The target is a PRD domain-containing protein from Bacillales, though the sequence here may be just one domain of it. The site is mostly helical, with an adjoining loop, and mixes small hydrophobic patches with charged side chains. The binder is an antibody Fv.

Target sequence: MQMINAIVQEVAKQLDANLSEVSELNNLMTAALAETTRLGLTVPRDRWLAMGVHMLGFLRRMRSGETLPPVEKELYAEIPPEMLHLAGRVLAAAGSEREAGDAEVFLMAVHFEAARALQQEQP

Starting Fv: VH: QVQLQQSGPRLVRPSQTLSLTCAISGDSSSLKLSIWSWIRQSPSRGLEWLGRTQYISGWINDYAVSVKSRITVNPDTSRNQFTLQLNSVTPEDTALYYCARFSHLIFSLGIWGQGTLVTVSS VL: QSALTQPASVSGSPGQSITISCTGTSSDIGDSDSVSWYQQHPDKAPKVLLYEVSRRASGVSSRFSGSKSGNTASLTISGLQAEDQADYHCSSNSILGRAVFGGGTKLTVL

Folding the sequences together gives this model.
Amino acid sequence: MQMINAIVQEVAKQLDANLSEVSELNNLMTAALAETTRLGLTVPRDRWLAMGVHMLGFLRRMRSGETLPPVEKELYAEIPPEMLHLAGRVLAAAGSEREAGDAEVFLMAVHFEAARALQQEQP
Amino acid sequence: QVQLQQSGPRLVRPSQTLSLTCAISGDSSSLKLSIWSWIRQSPSRGLEWLGRTQYISGWINDYAVSVKSRITVNPDTSRNQFTLQLNSVTPEDTALYYCARFSHLIFSLGIWGQGTLVTVSS
Amino acid sequence: QSALTQPASVSGSPGQSITISCTGTSSDIGDSDSVSWYQQHPDKAPKVLLYEVSRRASGVSSRFSGSKSGNTASLTISGLQAEDQADYHCSSNSILGRAVFGGGTKLTVL
């Protein structure tokens, strides 16, 4: 919890976030922490920072209606479905009227998969 | 496969602007999905990160302090390329210039252009 | 003027193991998960070998391994081969793509 607050403040400083954006980012980060804890997934600090940057960009794109370009189908196959579903649940915590597009879910899932793969390599 | 192809002049006079282009090719490679960087290399300084551009909700740039007053990195989504402009060059800017892609997946510069040797001389 | 300190050169014989060090600050190395190593052959662009301290890039031999202790990251090459003769660079990367590099290490295989 204290780490999540520090991450949110760092991202807010880097990307000049307003108070509303900080609150929304905190909600997404808290959702991600809850989901990763439930799954026993350990996420390193630098990965939390990268996720926070992505989450703020996601929140801003959802508000503006902008979408990311499509990601190749072959790249989706490299991500376990469990990680794609995790990413979808976390992004849904934004409460946006619009669903997160496939590219948004994929890019978020990459963060979770990277953490999972690193954890598997630990002795 | 994503590939980075560099172009630009190899000789620039002191006080002028160095301009280099990095064209991105390969299936569905998009400027908006990665961080796009410029690095240079010289015998006296080794590898030196110069700056990068990234799309988040709009384009955000970050530059090395040593060149911050003189550098601009510009994305061009319509041509799927990004450029380096370095103003007021001196012979100390003579170096092998690389563009590269930084990935959040690996927190590293995973794909590099071929390099462009730029000489700053009268 | 390099932000990270590497030895200028190291050497070893085929079959031996060698280690290249990379020392920096706590913010660049000690507290960072984002340490990378690059291999650079003459007249070639650098190629990433390791990222996140110890993870091998795709296609990189398990002879290359990485570790970190305190403010020093280490690249170890076991079973040294002639083609390992190259320059090796460490870097510390922020998650927003800012990078600092070591001065580079020339590995000679004797």

Every structure and binding outcome here comes from prediction, not measurement. Binder residues are marked heavy or light, and are numbered sequentially along each chain rather than by an antibody scheme. Each variant is compared with the parent sequence, meaning the best design up to that point.

Light S32T adds a methyl group to a CDR-L1 serine that only grazes target D46. Carrying it, the complex is predicted to be about as stable as that of the parent sequence, so serine stays. The threonine forms a hydrogen bond to target D46, but that aspartate already has partners in light D33 and light S34, which may be why another adds little.

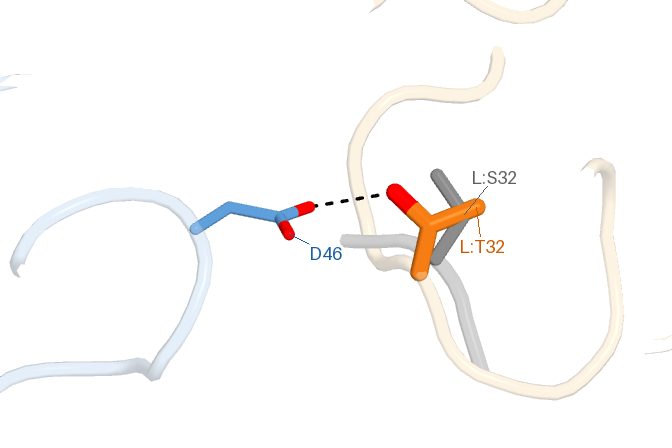
Light S32T beside target D46, with the old side chain in gray, the new one in orange and the target in blue. Each close-up shows one of several predicted models, with close polar atoms joined by dashes; only those that persist from model to model count as bonds in the text.

Heavy F107L replaces a CDR-H3 phenylalanine that lies against target D46, R47 and A50. Set against the parent sequence, this variant is a stronger predicted binder and is carried forward. Leucine keeps target D46 and R47 and gives up A50, while light D33 gains contact with target P44 and hydrogen bonds to the backbone of target R45 and D46. The smaller side chain probably lets the neighbouring light loop settle closer.

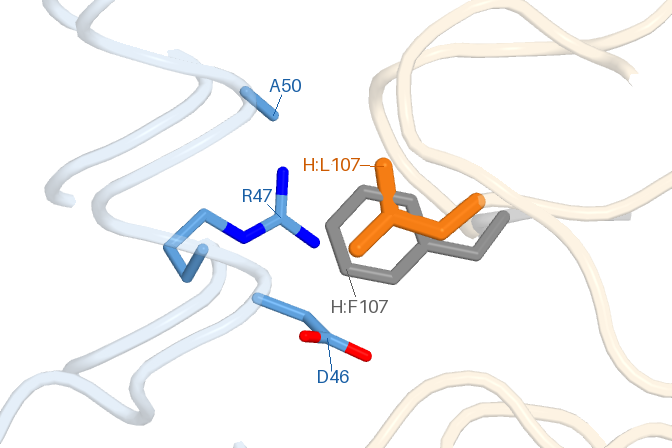
Heavy F107L with target D46, R47 and A50.

Heavy K32F changes a CDR-H1 lysine that forms a salt bridge with target E66 and rests on target P69. In this mutant, predicted binding is roughly preserved, and the lysine stays. Phenylalanine keeps the proline contact without the salt bridge. Either the ion pair is worth little, or a ring against proline makes up for it.

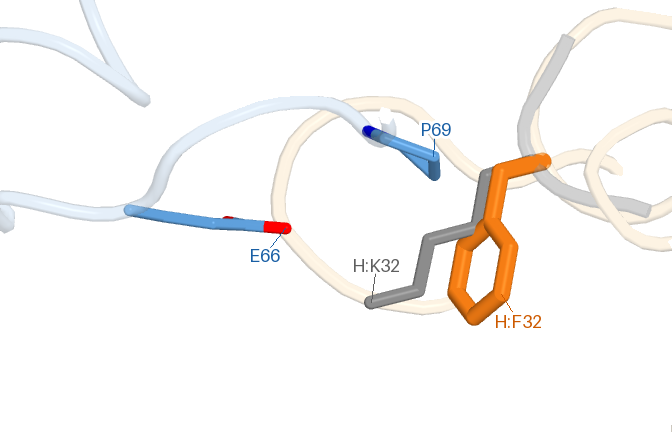
Heavy K32F with target E66 and P69.

Heavy I56L alters a CDR-H2 isoleucine that touches target L15 and makes a backbone hydrogen bond to target R61. With leucine in place, the Fv is predicted to bind more tightly, and this becomes the parent sequence. Both contacts survive, the leucine also reaches target V53, and heavy L33 picks up target P69. Moving the branch one carbon outward seems to suit this hydrophobic patch.

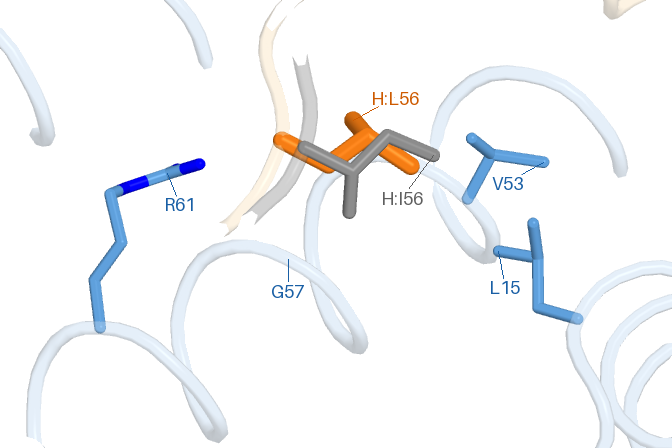
Heavy I56L with target L15, V53, G57 and R61.

Heavy S57G removes the side chain next door, which leans on target R60. The modelled complex carrying it appears less stable than that of the parent sequence, so serine is kept. Glycine hardly reaches target R60, and the backbone hydrogen bond of heavy L56 switches from target R61 to R60. Contacts in the other heavy loops shuffle too, suggesting that serine helps hold the chain in position.

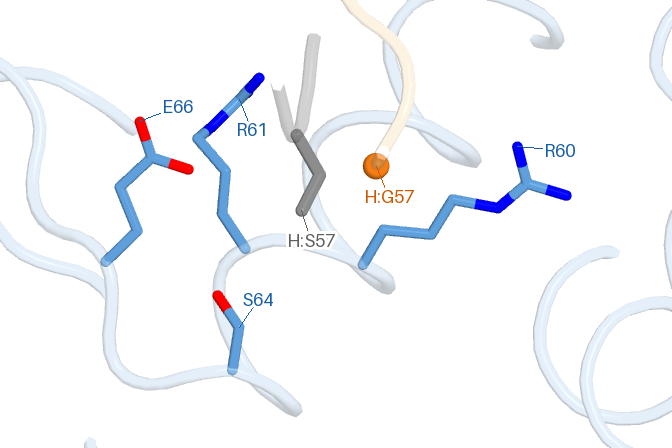
Heavy S57G with target R60, R61, S64 and E66.

Light I95V trims a CDR-L3 isoleucine in contact with target D46, L49, A50 and V53. Compared with the parent sequence, the variant is computed to be a stronger binder, and the mutation is kept. Valine holds target D46, L49 and A50 but lets go of V53, and heavy H104 loses target H111. With only losses to show, the contacts don't explain the gain.

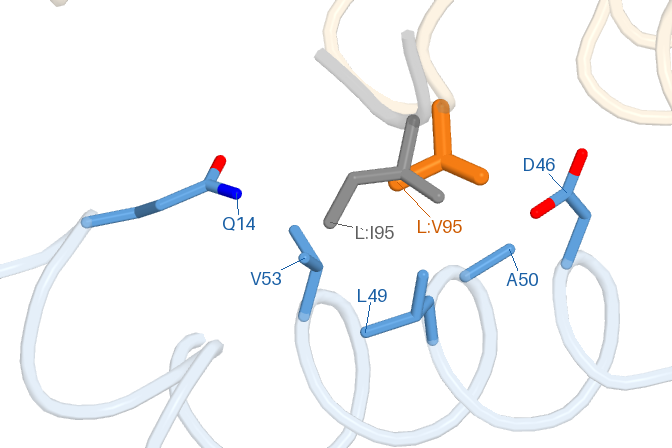
Light I95V with target Q14, D46, L49, A50 and V53.

Heavy L107E puts an acid in place of the leucine lying against target D46 and R47. Predicted binding in this mutant is sharply diminished, so leucine stays. Glutamate forms a salt bridge with target R47 but loses the nonpolar contacts, and the heavy chain's contacts around target E66 rearrange. The ion pair probably cannot repay the cost of stripping water from a carboxylate so near target D46.

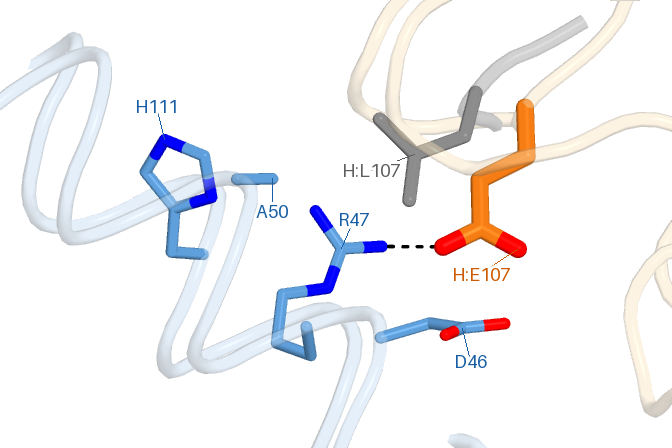
Heavy L107E with target D46, R47, A50 and H111.

Heavy S57R swaps in a long cation for the serine, which by now both touches target R60 and hydrogen bonds to target E66. Once arginine is in, the Fv is expected to bind far more loosely, and the variant is dropped. Its modelled position is too uncertain to read contacts from. Crowding and repulsion near target R60 and R61 are plausible, but only a guess.

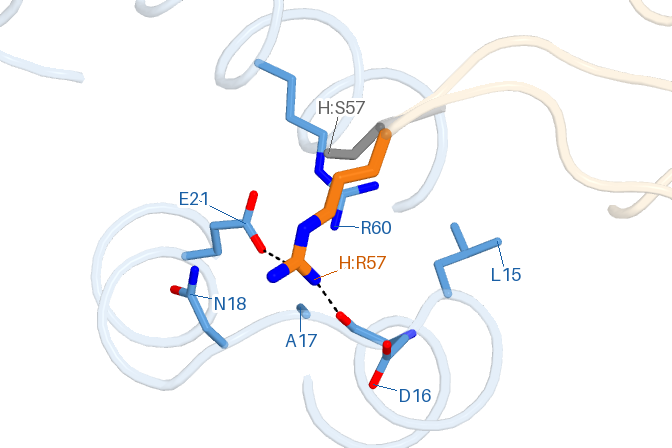
Heavy S57R, with the old binder laid onto the new pose, near target L15, D16, A17, N18, E21 and R60.

Heavy L56V shortens the leucine that meets target L15 and bonds through its backbone to target R61. Carrying valine, the predicted complex looks less stable than that of the parent sequence, which stands. The backbone bond remains but the contact with target L15 goes, so valine is probably too short.

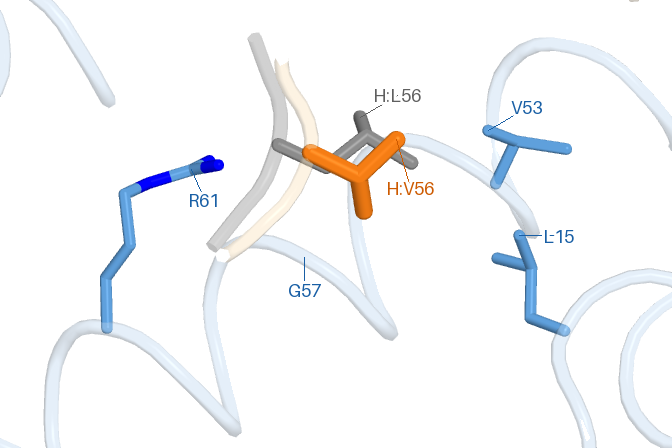
Heavy L56V with target L15, V53, G57 and R61.

Heavy L56Q replaces the same leucine, on target L15, with a polar amide. Against the parent sequence, this variant is a weaker predicted binder and is set aside. Glutamine keeps the backbone bond to target R61 and adds a hydrogen bond to the backbone of target G57, yet loses target L15. The polar contact apparently does not substitute for the hydrophobic one.

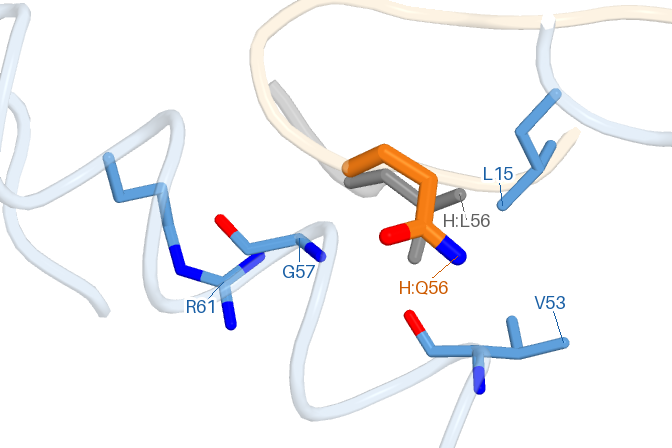
Heavy L56Q with target L15, V53, G57 and R61.

Light R55T changes a CDR-L2 arginine that runs along target A117 and L118 and pairs with target E121. The mutant's computed binding is diminished, so arginine is retained. Threonine only skims target L118 and E121, although heavy L107 gains target A50. Arginine likely does two jobs here, with its stem covering the helix and its tip meeting the acid.

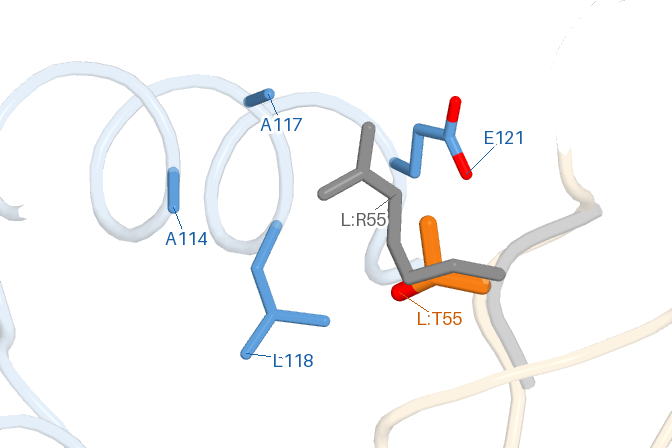
Light R55T with target A114, A117, L118 and E121.

Heavy L107W places a large aromatic where leucine contacts target D46 and R47. With this mutation made, the Fv is modelled as binding more loosely, and leucine stays. Tryptophan rests on target A50 instead, heavy L105 gains target A114, and heavy S57 loses its bond to target E66. As with phenylalanine, bulk may keep the surrounding loops from seating well.

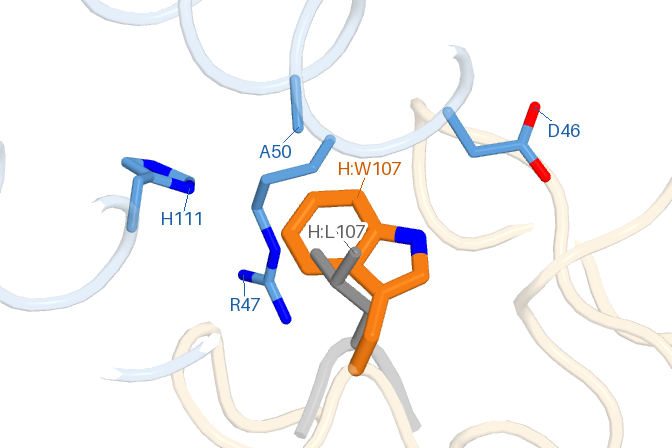
Heavy L107W with target D46, R47, A50 and H111.

Heavy I106E introduces a charge at a CDR-H3 isoleucine that just brushes target R47. The complex carrying it is predicted to be about as stable as that of the parent sequence, which is unchanged. Glutamate makes equally little contact and forms no salt bridge, so this side chain probably matters little to the interface.

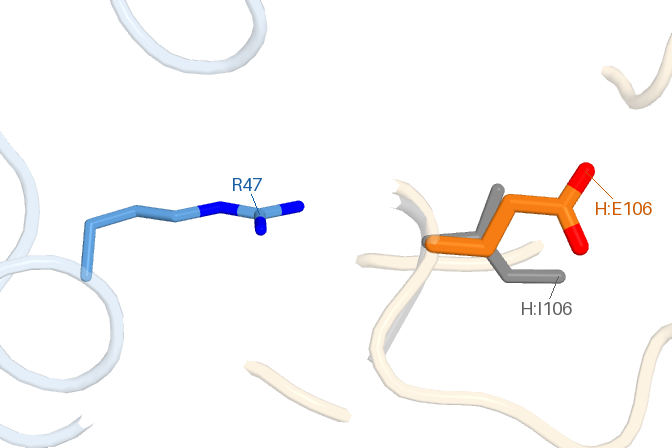
Heavy I106E beside target R47.

Heavy L56E substitutes an acid for the leucine that touches target L15 and has a backbone bond to target R61. Relative to the parent sequence, the variant is computed to be a much weaker binder, so leucine remains. Glutamate loses both contacts and only grazes target V53 and G57, while heavy S57 loses target R60 and E66. A charge facing this hydrophobic patch probably displaces the loop tip.

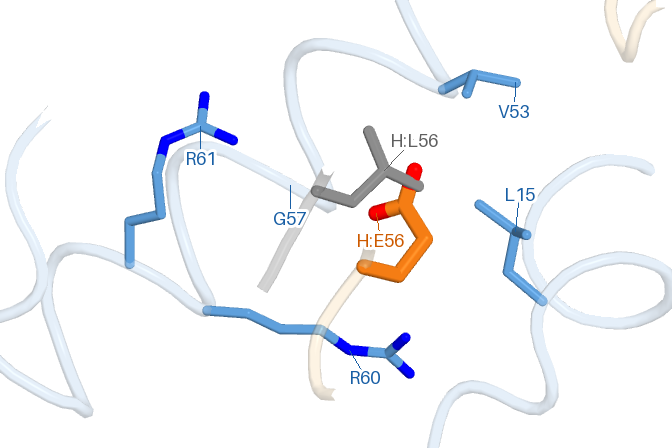
Heavy L56E with target L15, V53, G57, R60 and R61.

Light S34G removes the side chain of a CDR-L1 serine that hydrogen bonds to target D46 through both hydroxyl and backbone. Predicted binding is greatly diminished, and the mutant is discarded. Both bonds vanish, as do those from light D33 to the backbone of target R45 and from heavy S57 to target E66. New contacts from heavy K32 and Y55 to target E66 evidently don't compensate. The serine likely both anchors the aspartate and steadies its own loop.

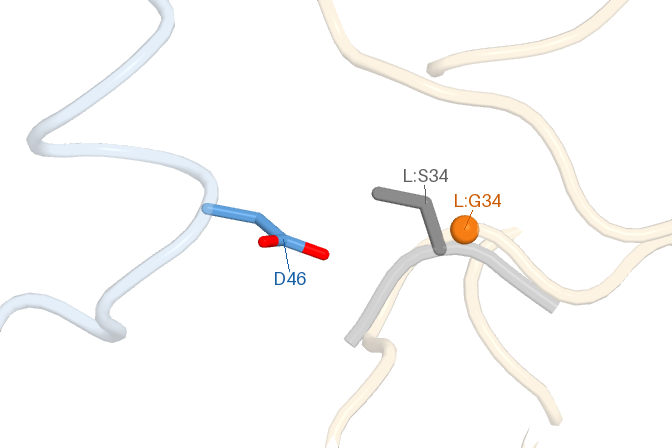
Light S34G beside target D46.

Heavy D27Y replaces a CDR-H1 aspartate that sits against another acid, target E72. With tyrosine there, the Fv is predicted to bind about as before, and aspartate stays. Tyrosine keeps the contact and removes the like-charge pairing, but heavy S57 loses its bond to target E66. The effects may cancel, or both may be small.

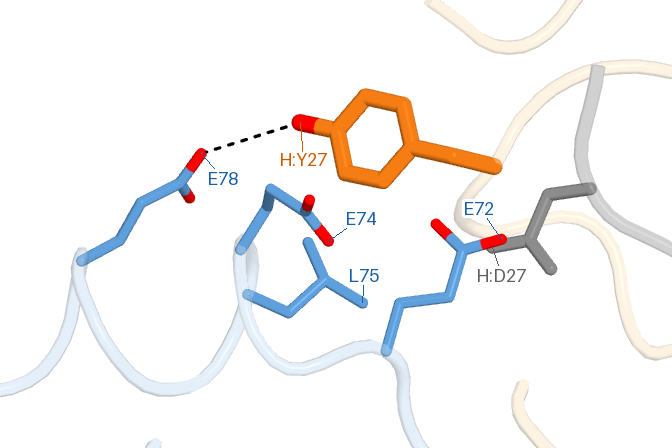
Heavy D27Y with target E72, E74, L75 and E78.

The best design overall carries heavy F107L, heavy I56L and light I95V. It is predicted to bind far better than the starting Fv, and its interface is modelled with confidence.

Final Fv: VH: QVQLQQSGPRLVRPSQTLSLTCAISGDSSSLKLSIWSWIRQSPSRGLEWLGRTQYLSGWINDYAVSVKSRITVNPDTSRNQFTLQLNSVTPEDTALYYCARFSHLILSLGIWGQGTLVTVSS VL: QSALTQPASVSGSPGQSITISCTGTSSDIGDSDSVSWYQQHPDKAPKVLLYEVSRRASGVSSRFSGSKSGNTASLTISGLQAEDQADYHCSSNSVLGRAVFGGGTKLTVL

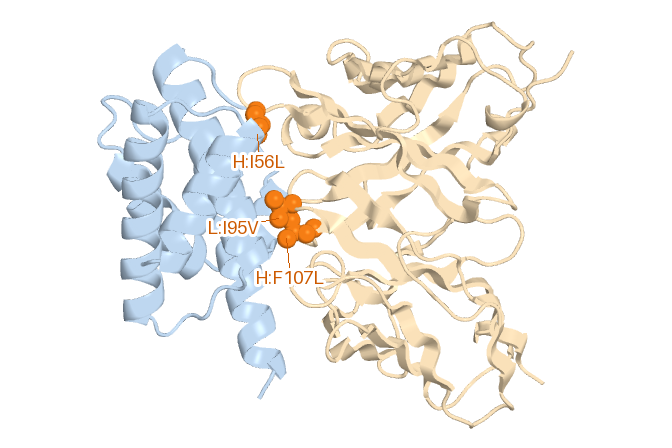
The whole final complex, with the target in pale blue, the binder in pale orange and the side chains that differ from the start as orange spheres.

Against this target, the predictions favor aliphatic side chains of closely matched size: leucine at heavy 56 for target L15, leucine at heavy 107 against target D46 and R47, and valine at light 95 over target D46, L49 and A50. They also favor keeping the polar anchors, namely serine at light 34 for target D46, serine at heavy 57 for target R60 and E66, and arginine at light 55 for target A117, L118 and E121. Light 32 and heavy 27, 32 and 106 each tolerate the one substitution tried.

The largest predicted losses come from glutamate at heavy 56 or 107, arginine at heavy 57 and glycine at light 34. The models also argue against aromatics at heavy 107, shorter or polar residues at heavy 56, glycine at heavy 57 and a short side chain at light 55. A new hydrogen bond or salt bridge does not appear worth giving up a well-fitted hydrophobic contact here.